Engineer: At the heart of this site is a target lysine ringed by acidic and polar side chains from both chains of an antibody Fv. The target is a transcriptional repressor from Crocinitomicaceae.

Target sequence: MENLLTKKNIRVTDFRTSVLEIFLKYKNAISITVIEENLEKYDRITLYRTIKTFLKKGLIHEINVAGESTKLALCGQECMPDNHQHNHLHFHCNQCLNVYCLPIPDPHKVELKNFKIDEYEIIASGTCNNCLNQTNLSS

Starting Fv: VH: EVKLEESGGGLVQPGGSMKLSCVASGFTSVFYGINWVRQSPEKGLEWVAEIDIFGDVVVTYYAESVKGRFTISSDKSKRSVYLQMNNLRAEDTGIYFCSLEIEPSDYWGQGTLVTVSS VL: QAVVTQESALTTSPGETVTLTCRSSTGGGEIVEDANWVQEKPDHLFTGLIGGTTNRAPGVPARFSGSLIGDKAALTITGAQTDDEAIYFCALDYSDATVFGGGTKLTVL

Co-folded model of the target and the binder:
């Protein structure tokens, strides 16, 4: 647990550890509201500074969902080897509405003539594993 | 592409007031920071103020040298950040840059000159 | 209250490896947590190079790298080019403030 913070050059504090534990509790991307609901007593400015540090150090990344609050997810091991954040697919489940950050074994290379790509995001939607298992059990 | 444009600089007398603007565009992040940094020959680069935007939540920070005199604010509908500078002193003279902080990038504008002189 | 210390000037040659350092002055044993590196070229042209101590900004050449060496942040240029002649500033982020160093003038001869 402290190893994840130390790997990203983040000084370990009790509060930072508490926030990290919340991210580890969930397999899906979570909003700041979900983080706040899992904290007992906290200073809001300290929470936002912690989120900023985690974003800047590459421990977490933001996932923008149209019409919803921005969600946050831990960067997987895949984020570290290629030094940039575009080795991931963001999967939107149409059933439970959870958003998952999933690794892509073979990152796509998209080249556009006369366009400079600074960033791209791969989005898929469908039915997540949890919802598929529930559907199969119901039939 | 990210673009930053500062405006509002000029000549002002000591004790006067001035408002700088920074228009930032070309990014999609809703969690970001805008800094004001000034440069002078005597002090080099000096961080002045920061506004961190986390969706609907805004957090501001100020250098000790400007606390109580400067106010940083934002207008998200105009993608603008402002620096209201009051009770200006000769030591506030410099080129003022806004910079946009998005993980891991740091984008800078071209600066606007503020001269505080009689 | 912190003072951020950088070398005032360094000279290197094309093709050489050069390392610039950045240290907080708040005392022995302080660990640099968050260091940023910014390049200034003539007419006040600033380009962010490194954020979060190690993370290269998009579009920055791979010869630029950020690291920690002991209690200092470091910017290493592997295979310096004449175009790398510039002033390099370090900025250290603290919990409620950012403090810039005095800048290192890099000369590439």
């Amino acid at each position: 647990m402290e190893n994840l913070l130390t790997k990203k050059n983040i000084r370990v504090t009790d509060f930072r550890t508490s926030v990290l534990e919340i991210f580890l509790k969930y397999k899906n991307a979570i909003s700041i509201t979900v983080i706040e609901e899992n904290l007992e007593k906290y200073d809001r400015i300290t929470l936002y500074r912690t989120i900023k540090t985690f974003l800047k150090k590459g421990l977490i990344h933001e996932i923008n969902v149209a019409g919803e609050s921005t969600k946050l997810a831990l960067c997987g091991q895949e984020c570290m080897p290629d030094n940039h954040q575009h080795n991931h697919l963001h999967f939107h489940c149409n059933q439970c509405l959870n958003v998952y950050c999933l690794p892509i074994p073979d990152p796509h290379k998209v080249e556009l003539k006369n366009f400079k790509i600074d960033e791209y995001e791969i989005i898929a939607s469908g039915t997540c594993n949890n919802c598929l298992n529930q559907t199969n059990l119901s039939s | 592409e990210v673009k930053l444009e500062e405006s509002g600089g000029g000549l002002v007398q000591p004790g006067g007031s001035m408002k700088l603007s920074c228009v930032a565009s070309g990014f999609t992040s809703v969690f970001y920071g805008i800094n004001w940094v000034r440069q002078s020959p005597e002090k080099g680069l000096e961080w002045v103020a920061e506004i961190d935007i986390f969706g609907d939540v805004v957090v501001t920070y100020y250098a000790e040298s400007v606390k109580g005199r400067f106010t940083i604010s934002s207008d998200k509908s105009k993608r603008s950040v402002y620096l209201q500078m009051n009770n200006l002193r000769a030591e506030d003279t410099g080129i003022y840059f806004c910079s946009l902080e998005i993980e891991p990038s740091d984008y800078w504008g071209q600066g606007t000159l503020v001269t505080v002189s009689s | 209250q912190a003072v951020v210390t950088q070398e005032s000037a360094l000279t290197t040659s094309p093709g050489e490896t050069v390392t610039l350092t950045c240290r907080s002055s708040t005392g022995g044993g302080e660990i640099v947590e968050d260091a940023n590196w910014v390049q200034e070229k003539p007419d006040h042209l600033f380009t962010g190079l490194i954020g979060g101590t190690t993370n290269r900004a998009p579009g920055v050449p791979a010869r630029f790298s950020g690291s920690l060496i002991g209690d200092k942040a470091a910017l290493t240029i592997t295979g310096a080019q004449t175009d790398d002649e510039a002033i390099y500033f370090c900025a250290l982020d603290y919990s409620d403030a950012t403090v810039f160093g005095g800048g290192t003038k890099l000369t590439v001869l």

Numbering runs sequentially along each chain. What are we working with?

Analyst: All structures and outcomes here are computed, and none has been measured. That lysine is target Lys56, met by heavy-chain Glu101 and light-chain Asp34, Asn36 and Asp93. It belongs to a basic helical face that includes Arg49, Lys52 and Lys57, with a largely nonpolar patch alongside. Each round is compared with the incumbent, the best design so far.

Engineer: What does heavy-chain Phe31→His, in CDR-H1, do to the interaction?

Analyst: It is predicted to loosen it. Phenylalanine rests against target Ile32, Leu55, Glu62, Thr70 and Leu72. Histidine hydrogen-bonds to Glu62 but no longer reaches Ile32 or Leu72. The smaller, more polar ring probably covers this greasy patch less well.

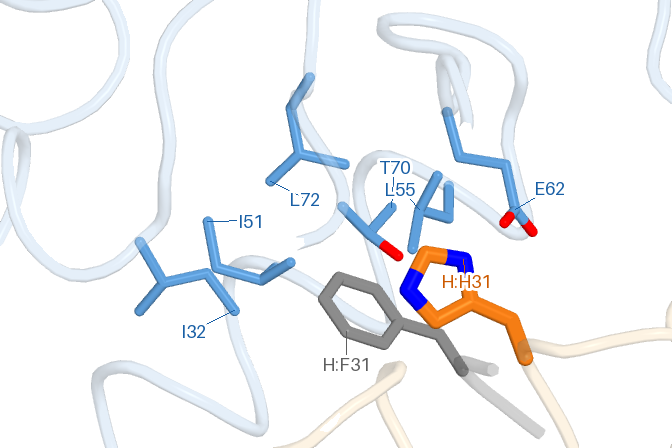
Heavy-chain Phe31→His among target Ile32, Leu55, Glu62 and Leu72, with the old side chain gray, the new one orange and target residues blue. Each close-up shows one of several predicted models, with close polar atoms joined by dashes; only those that persist from model to model count as bonds in the text.

Engineer: What is the expected outcome of heavy-chain Thr28→Gln/Phe54→Gln with light-chain Ser95→Arg?

Analyst: Binding is likely impaired, and the variant cannot be placed reliably on the target. In the incumbent, heavy-chain Phe54 lies against target Tyr48 and Lys52, while the other two positions only graze the surface. Losing that ring could hurt, as could adding arginine near target Arg49, but the effects can't be separated.

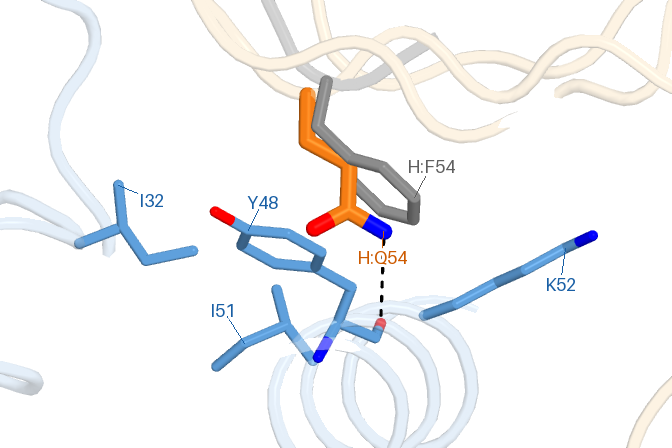
Heavy-chain Phe54→Gln near target Tyr48 and Lys52.

Engineer: Does heavy-chain Glu103→Gly, in CDR-H3, improve binding?

Analyst: Yes, by prediction, and this becomes the incumbent. The glutamate presses against target Leu55 and Lys56 without forming a salt bridge, whereas glycine hardly meets them. Light-chain Asn55 now settles against target Lys57, though heavy-chain Ser29 loses its hydrogen bond to target Glu62. Removing a bulky, unpaired charge may let the loop sit more comfortably.

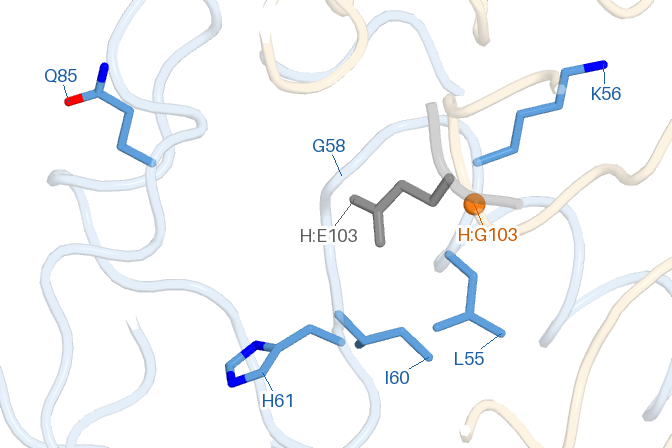
Heavy-chain Glu103→Gly beside target Leu55 and Lys56.

Engineer: Does heavy-chain Thr28→Ser with light-chain Gly51→Ala/Thr53→Ser confer better recognition?

Analyst: No, predicted recognition is essentially unaffected. Heavy-chain Ser28 gains hydrogen bonds to target Asn64 and Glu119. Light-chain Ala51 remains marginal, while Ser53 gives up the threonine's hydrogen bond to target Lys57, which also loses other contacts. The gains and losses may cancel, and the incumbent stays.

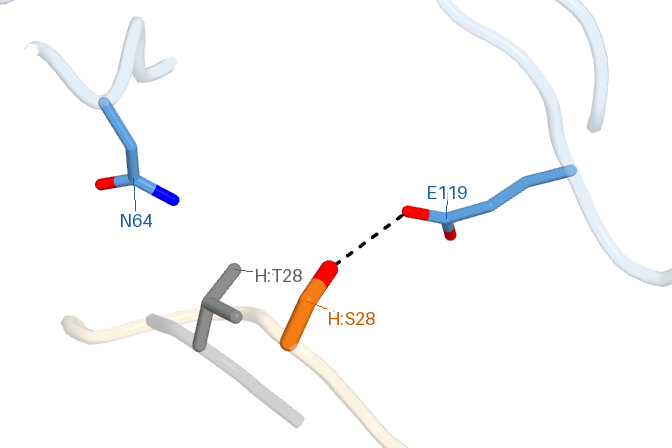
Heavy-chain Thr28→Ser with target Asn64 and Glu119.

Engineer: Suppose we introduce light-chain Glu33→Gly/Gly51→Ile/Thr53→Trp. Is binding predicted to drop?

Analyst: Yes, it is predicted to drop. In CDR-L1, Glu33 forms salt bridges with target Arg11 and Arg16, and glycine keeps no stable contact. Light-chain Trp53 trades a hydrogen bond to target Lys57 for packing against Arg11, and light-chain Ile51 meets target Lys56. Despite new heavy-chain contacts, nonpolar bulk seems a poor substitute for those polar pairings, though no mutation is isolated.

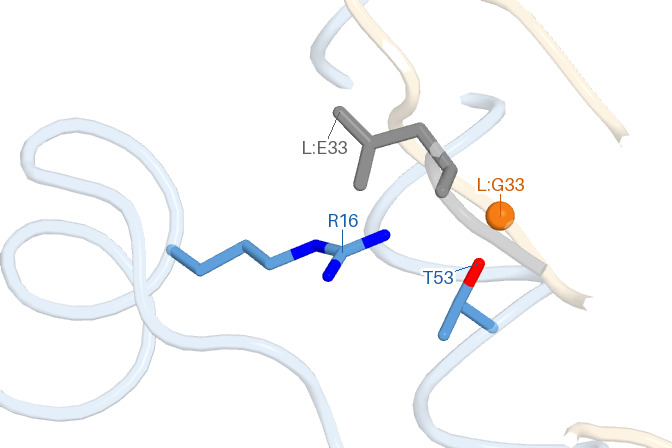
Light-chain Glu33→Gly with target Arg16 and Thr53, the old binder laid onto the new pose.

Engineer: How does light-chain Asp93→Glu, in CDR-L3, affect the interaction?

Analyst: The modelled interaction holds, with no notable change. Either acid forms a salt bridge with target Lys56, whose flexible side chain can presumably accommodate the extra methylene. The incumbent keeps aspartate.

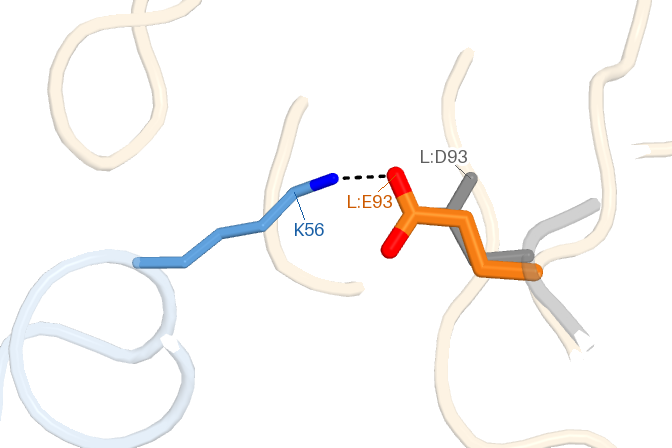
Light-chain Asp93→Glu beside target Lys56.

Engineer: What should we expect from heavy-chain Ser29→Asp?

Analyst: Binding is likely comparable to the incumbent's. This CDR-H1 serine only skims target Glu62 and Asn64. Aspartate puts a negative charge near Glu62, which would ordinarily be unfavorable, but water may screen the repulsion at the edge of the interface.

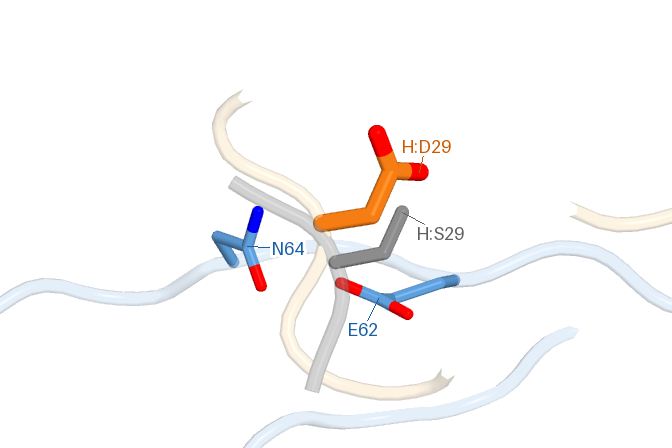
Heavy-chain Ser29→Asp near target Glu62 and Asn64.

Engineer: Is binding improved by heavy-chain Asp52→Asn/Phe54→Leu with light-chain Arg56→Thr?

Analyst: No, the prediction is worse. In CDR-H2, Asn52 still touches target Lys52 but cannot form aspartate's salt bridge. Heavy-chain Leu54 keeps contact with target Tyr48 and loses Lys52. Light-chain Thr56 also drops a backbone hydrogen bond to target His84. A weaker hold on that lysine, in both charge and packing, is a plausible cause, though the mutations come together.

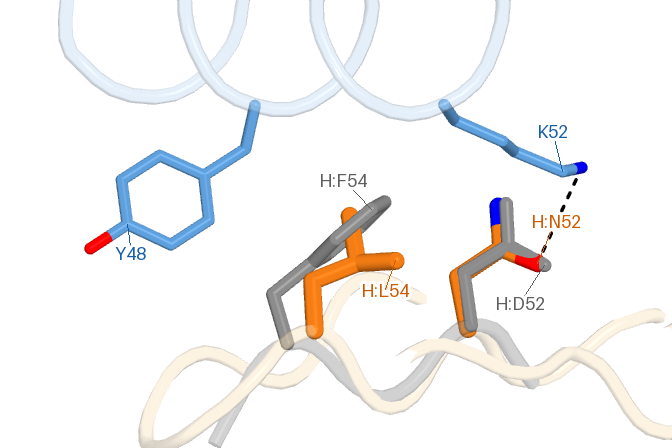
Heavy-chain Phe54→Leu/Asp52→Asn with target Tyr48 and Lys52.

Engineer: Does heavy-chain Val30→Leu improve recognition?

Analyst: No, computed recognition is about the same. The backbone hydrogen bond to target Glu62 survives, while the side chain shifts from target Thr70 to Asn64. A main-chain bond needs no particular side chain, which may explain the tolerance.

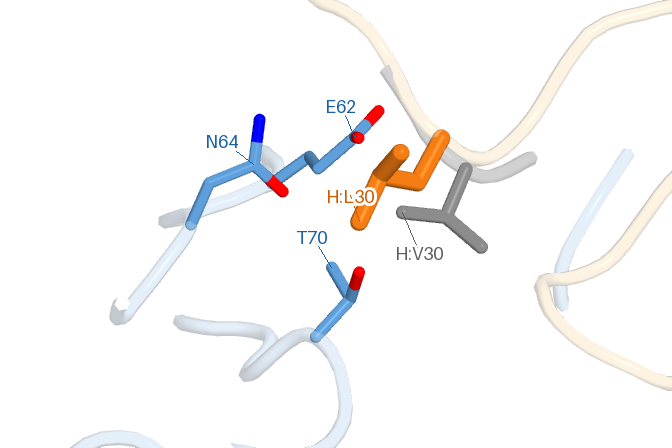
Heavy-chain Val30→Leu among target Glu62, Asn64 and Thr70.

Engineer: Would light-chain Thr54→Lys, in CDR-L2, lower binding?

Analyst: No, it is predicted to stay level. Threonine brushes target Asn9 and Pro81, and lysine brushes target Lys7 and Asn9. Neither engages firmly, so the added charge probably stays in solvent.

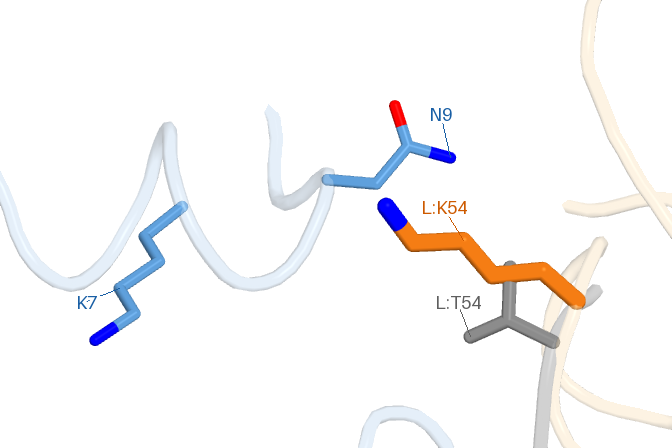
Light-chain Thr54→Lys near target Lys7 and Asn9.

Engineer: What does heavy-chain Ser29→Thr do to the interaction?

Analyst: Nothing notable is predicted. Threonine leans on target Glu62 more than serine does, while heavy-chain Phe31 loses packing with Glu62 and picks up target Ile51. Contacts seem to be redistributed without net benefit.

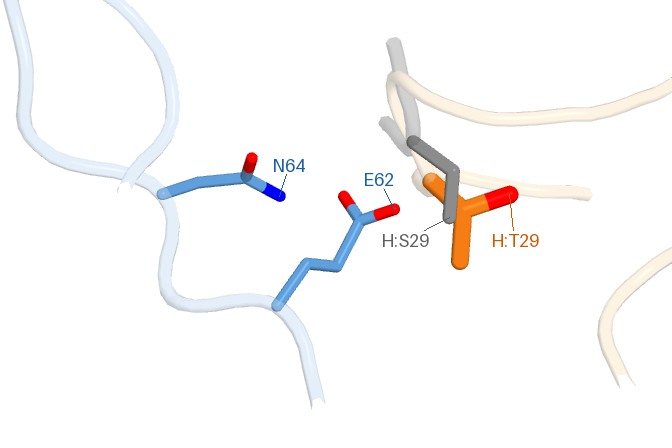
Heavy-chain Ser29→Thr beside target Glu62 and Asn64.

Engineer: How is light-chain Gly51→Thr, a framework mutation, expected to compare?

Analyst: It is likely on a par with the incumbent. Like glycine, threonine makes only glancing contact with target Lys56. Light-chain Arg56 gains a salt bridge to target Asp82, while some contacts with target Lys57 fade. There appears to be room here for a small side chain, but little reward.

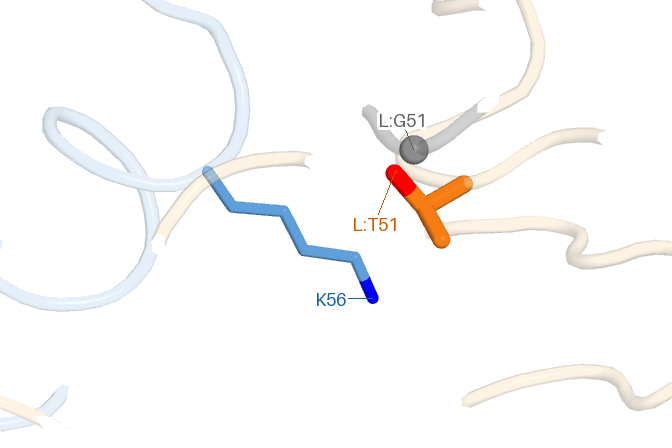
Light-chain Gly51→Thr near target Lys56.

Engineer: Does heavy-chain Ser29→Met with light-chain Asn36→Asp/Arg56→Tyr improve binding?

Analyst: No, it is predicted to be roughly neutral. Heavy-chain Met29 rests on target Glu62. Light-chain Asp36 turns a hydrogen bond with target Lys56 into a salt bridge, while light-chain Tyr56 loses the backbone bond to target His84. That lysine already has acidic partners, so another may add little, or a gain may be masked by the loss.

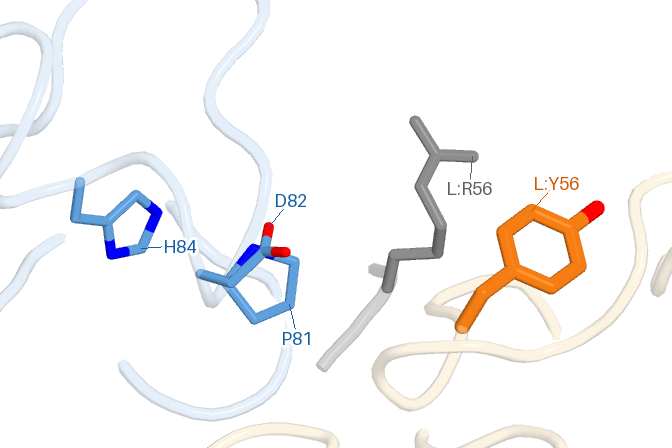
Light-chain Arg56→Tyr near target Pro81, Asp82 and His84.

Engineer: Is the target better recognized with heavy-chain Ser29→Asn?

Analyst: No, recognition is expected to be unchanged. Asparagine, like serine, stays at the fringe of target Glu62 and Asn64. With acidic, polar and nonpolar replacements all tolerated, this position seems to contribute little.

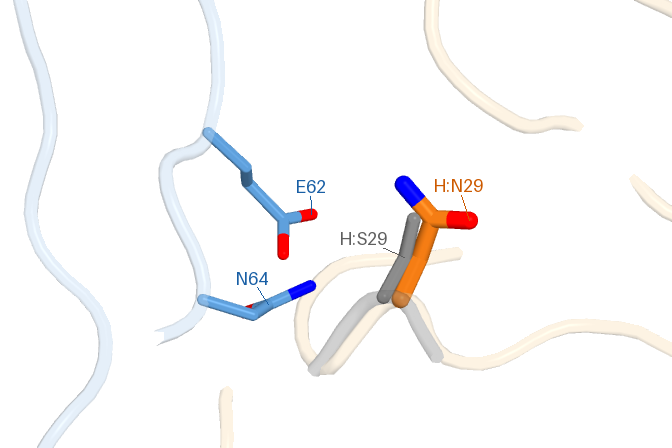
Heavy-chain Ser29→Asn near target Glu62 and Asn64.

Engineer: Assume heavy-chain Val59→Ile with light-chain Asp34→Ser/Ala57→Asn. Does binding drop?

Analyst: No, it is predicted to rise, and all three mutations pass into the new incumbent. In CDR-H2, Ile59 keeps valine's contact with target Ile45 and extends to Tyr48. Light-chain Ser34 gives up aspartate's salt bridges to target Lys56 and Lys57 but lies against Lys57. Light-chain position 57 has no lasting contact either way. Elsewhere, light-chain Ile31 meets target Arg11, and heavy-chain Glu101 loses its bridge to target Lys52. Fuller nonpolar packing or less crowding of acids could explain the gain, but no single mutation can be credited.

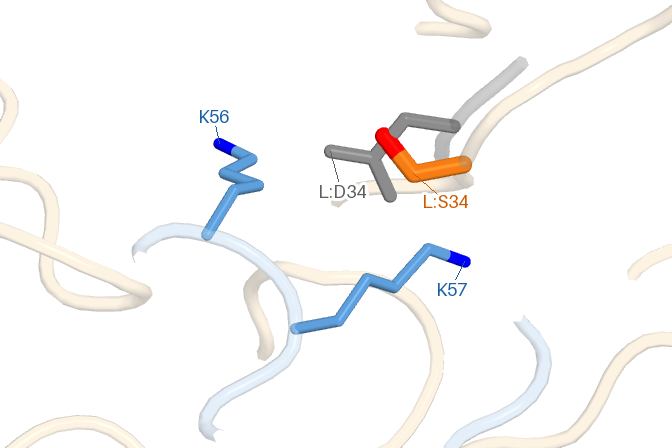
Light-chain Asp34→Ser beside target Lys56 and Lys57.

Engineer: What does heavy-chain Glu50→Phe/Glu101→Gly/Gly103→Asp do to the interaction?

Analyst: It is predicted to loosen it severely, and no trustworthy pose emerges. In the incumbent, heavy-chain Glu50 pairs with target Lys52, and heavy-chain Glu101 with target Lys56. Both acids go, while an acid returns to heavy-chain position 103, where glycine was favored over glutamate. Stripping those lysines of partners is a likely cause, though there are no new contacts to check that against.

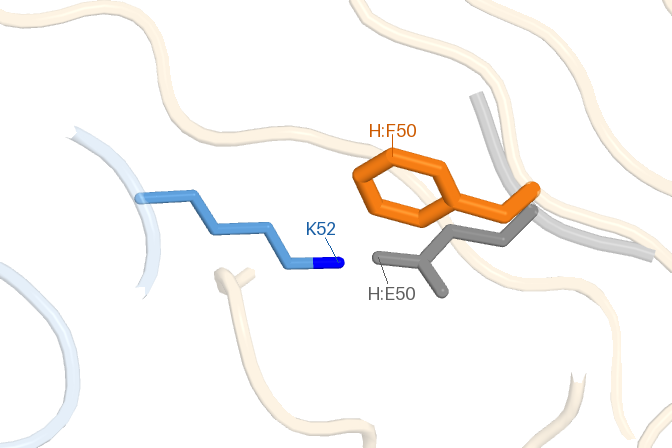
Heavy-chain Glu50→Phe with target Lys52, the variant laid onto the earlier design's pose.

Engineer: What is the expected result of heavy-chain Pro104→Glu with light-chain Gly52→Leu/Thr53→His?

Analyst: Binding is likely to be greatly impaired. Heavy-chain Glu104 skirts target Lys56 and Lys57 without forming a salt bridge. Light-chain Leu52 presses on both lysines and makes a backbone hydrogen bond to Lys57, while light-chain His53 leaves Lys57 for the backbone of target Asn9. Heavy-chain Glu101 and light-chain Glu33 and Ser34 lose some hold on those lysines, although other contacts form. The contacts alone don't explain so large a fall. Replacing a proline and a glycine may also strain the loops.

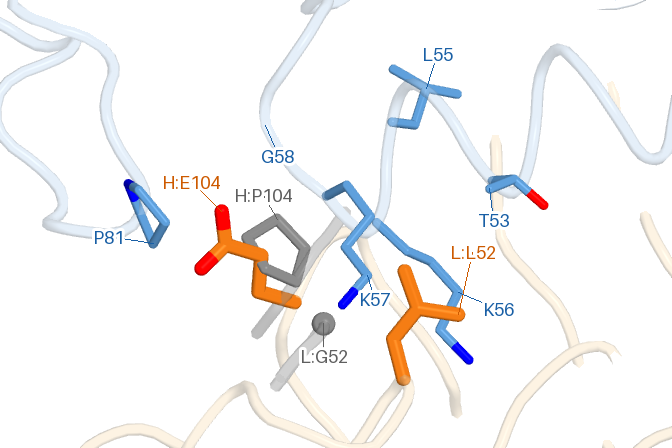
Heavy-chain Pro104→Glu and light-chain Gly52→Leu around target Leu55, Lys56 and Lys57.

Engineer: Which design comes out best overall?

Analyst: The one carrying heavy-chain Val59→Ile/Glu103→Gly and light-chain Asp34→Ser/Ala57→Asn. It is predicted to bind far better than the starting Fv, with moderate confidence in the modelled interface.

Final Fv: VH: EVKLEESGGGLVQPGGSMKLSCVASGFTSVFYGINWVRQSPEKGLEWVAEIDIFGDVVITYYAESVKGRFTISSDKSKRSVYLQMNNLRAEDTGIYFCSLEIGPSDYWGQGTLVTVSS VL: QAVVTQESALTTSPGETVTLTCRSSTGGGEIVESANWVQEKPDHLFTGLIGGTTNRNPGVPARFSGSLIGDKAALTITGAQTDDEAIYFCALDYSDATVFGGGTKLTVL

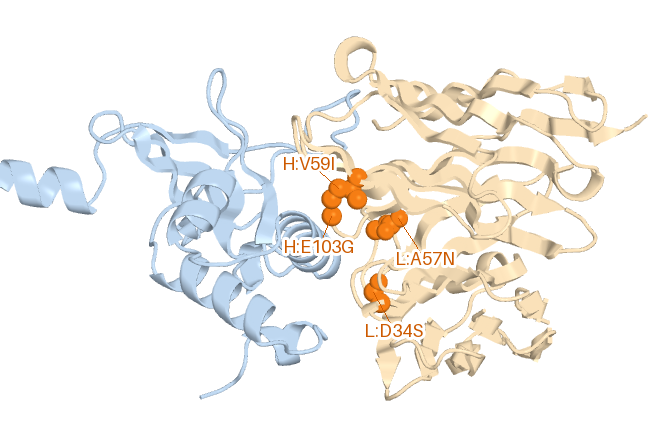
The whole final complex, with the target pale blue, the binder pale orange and side chains that differ from the start as orange spheres.

Engineer: So what does this target want from a binder?

Analyst: The predictions favor well-placed acids facing its basic residues. Heavy-chain Glu50 and Asp52 pair with target Lys52. Heavy-chain Glu101 and an acid at light-chain 93, aspartate or glutamate, pair with target Lys56. Light-chain Glu33 serves target Arg11 and Arg16. Evidence for keeping these comes mostly from combined mutations. More acid is not automatically better, since the best design has glycine at heavy-chain 103 and serine at light-chain 34.

They also favor nonpolar cover beside the charges: heavy-chain Phe31 on the patch around target Ile32, Leu55 and Leu72, heavy-chain Phe54 against target Tyr48 and Lys52, and heavy-chain Ile59 against target Ile45 and Tyr48. Heavy-chain positions 29 and 30 and light-chain 54 look permissive, with no gain from the substitutions tried.

The predictions argue against histidine at heavy-chain 31 and an unpaired acid at heavy-chain 103. Less directly, they discourage removing the acids around target Lys52 or replacing heavy-chain Pro104, and they favor keeping light-chain positions 51 to 53 small, since bulky residues there appear only in designs expected to bind worse.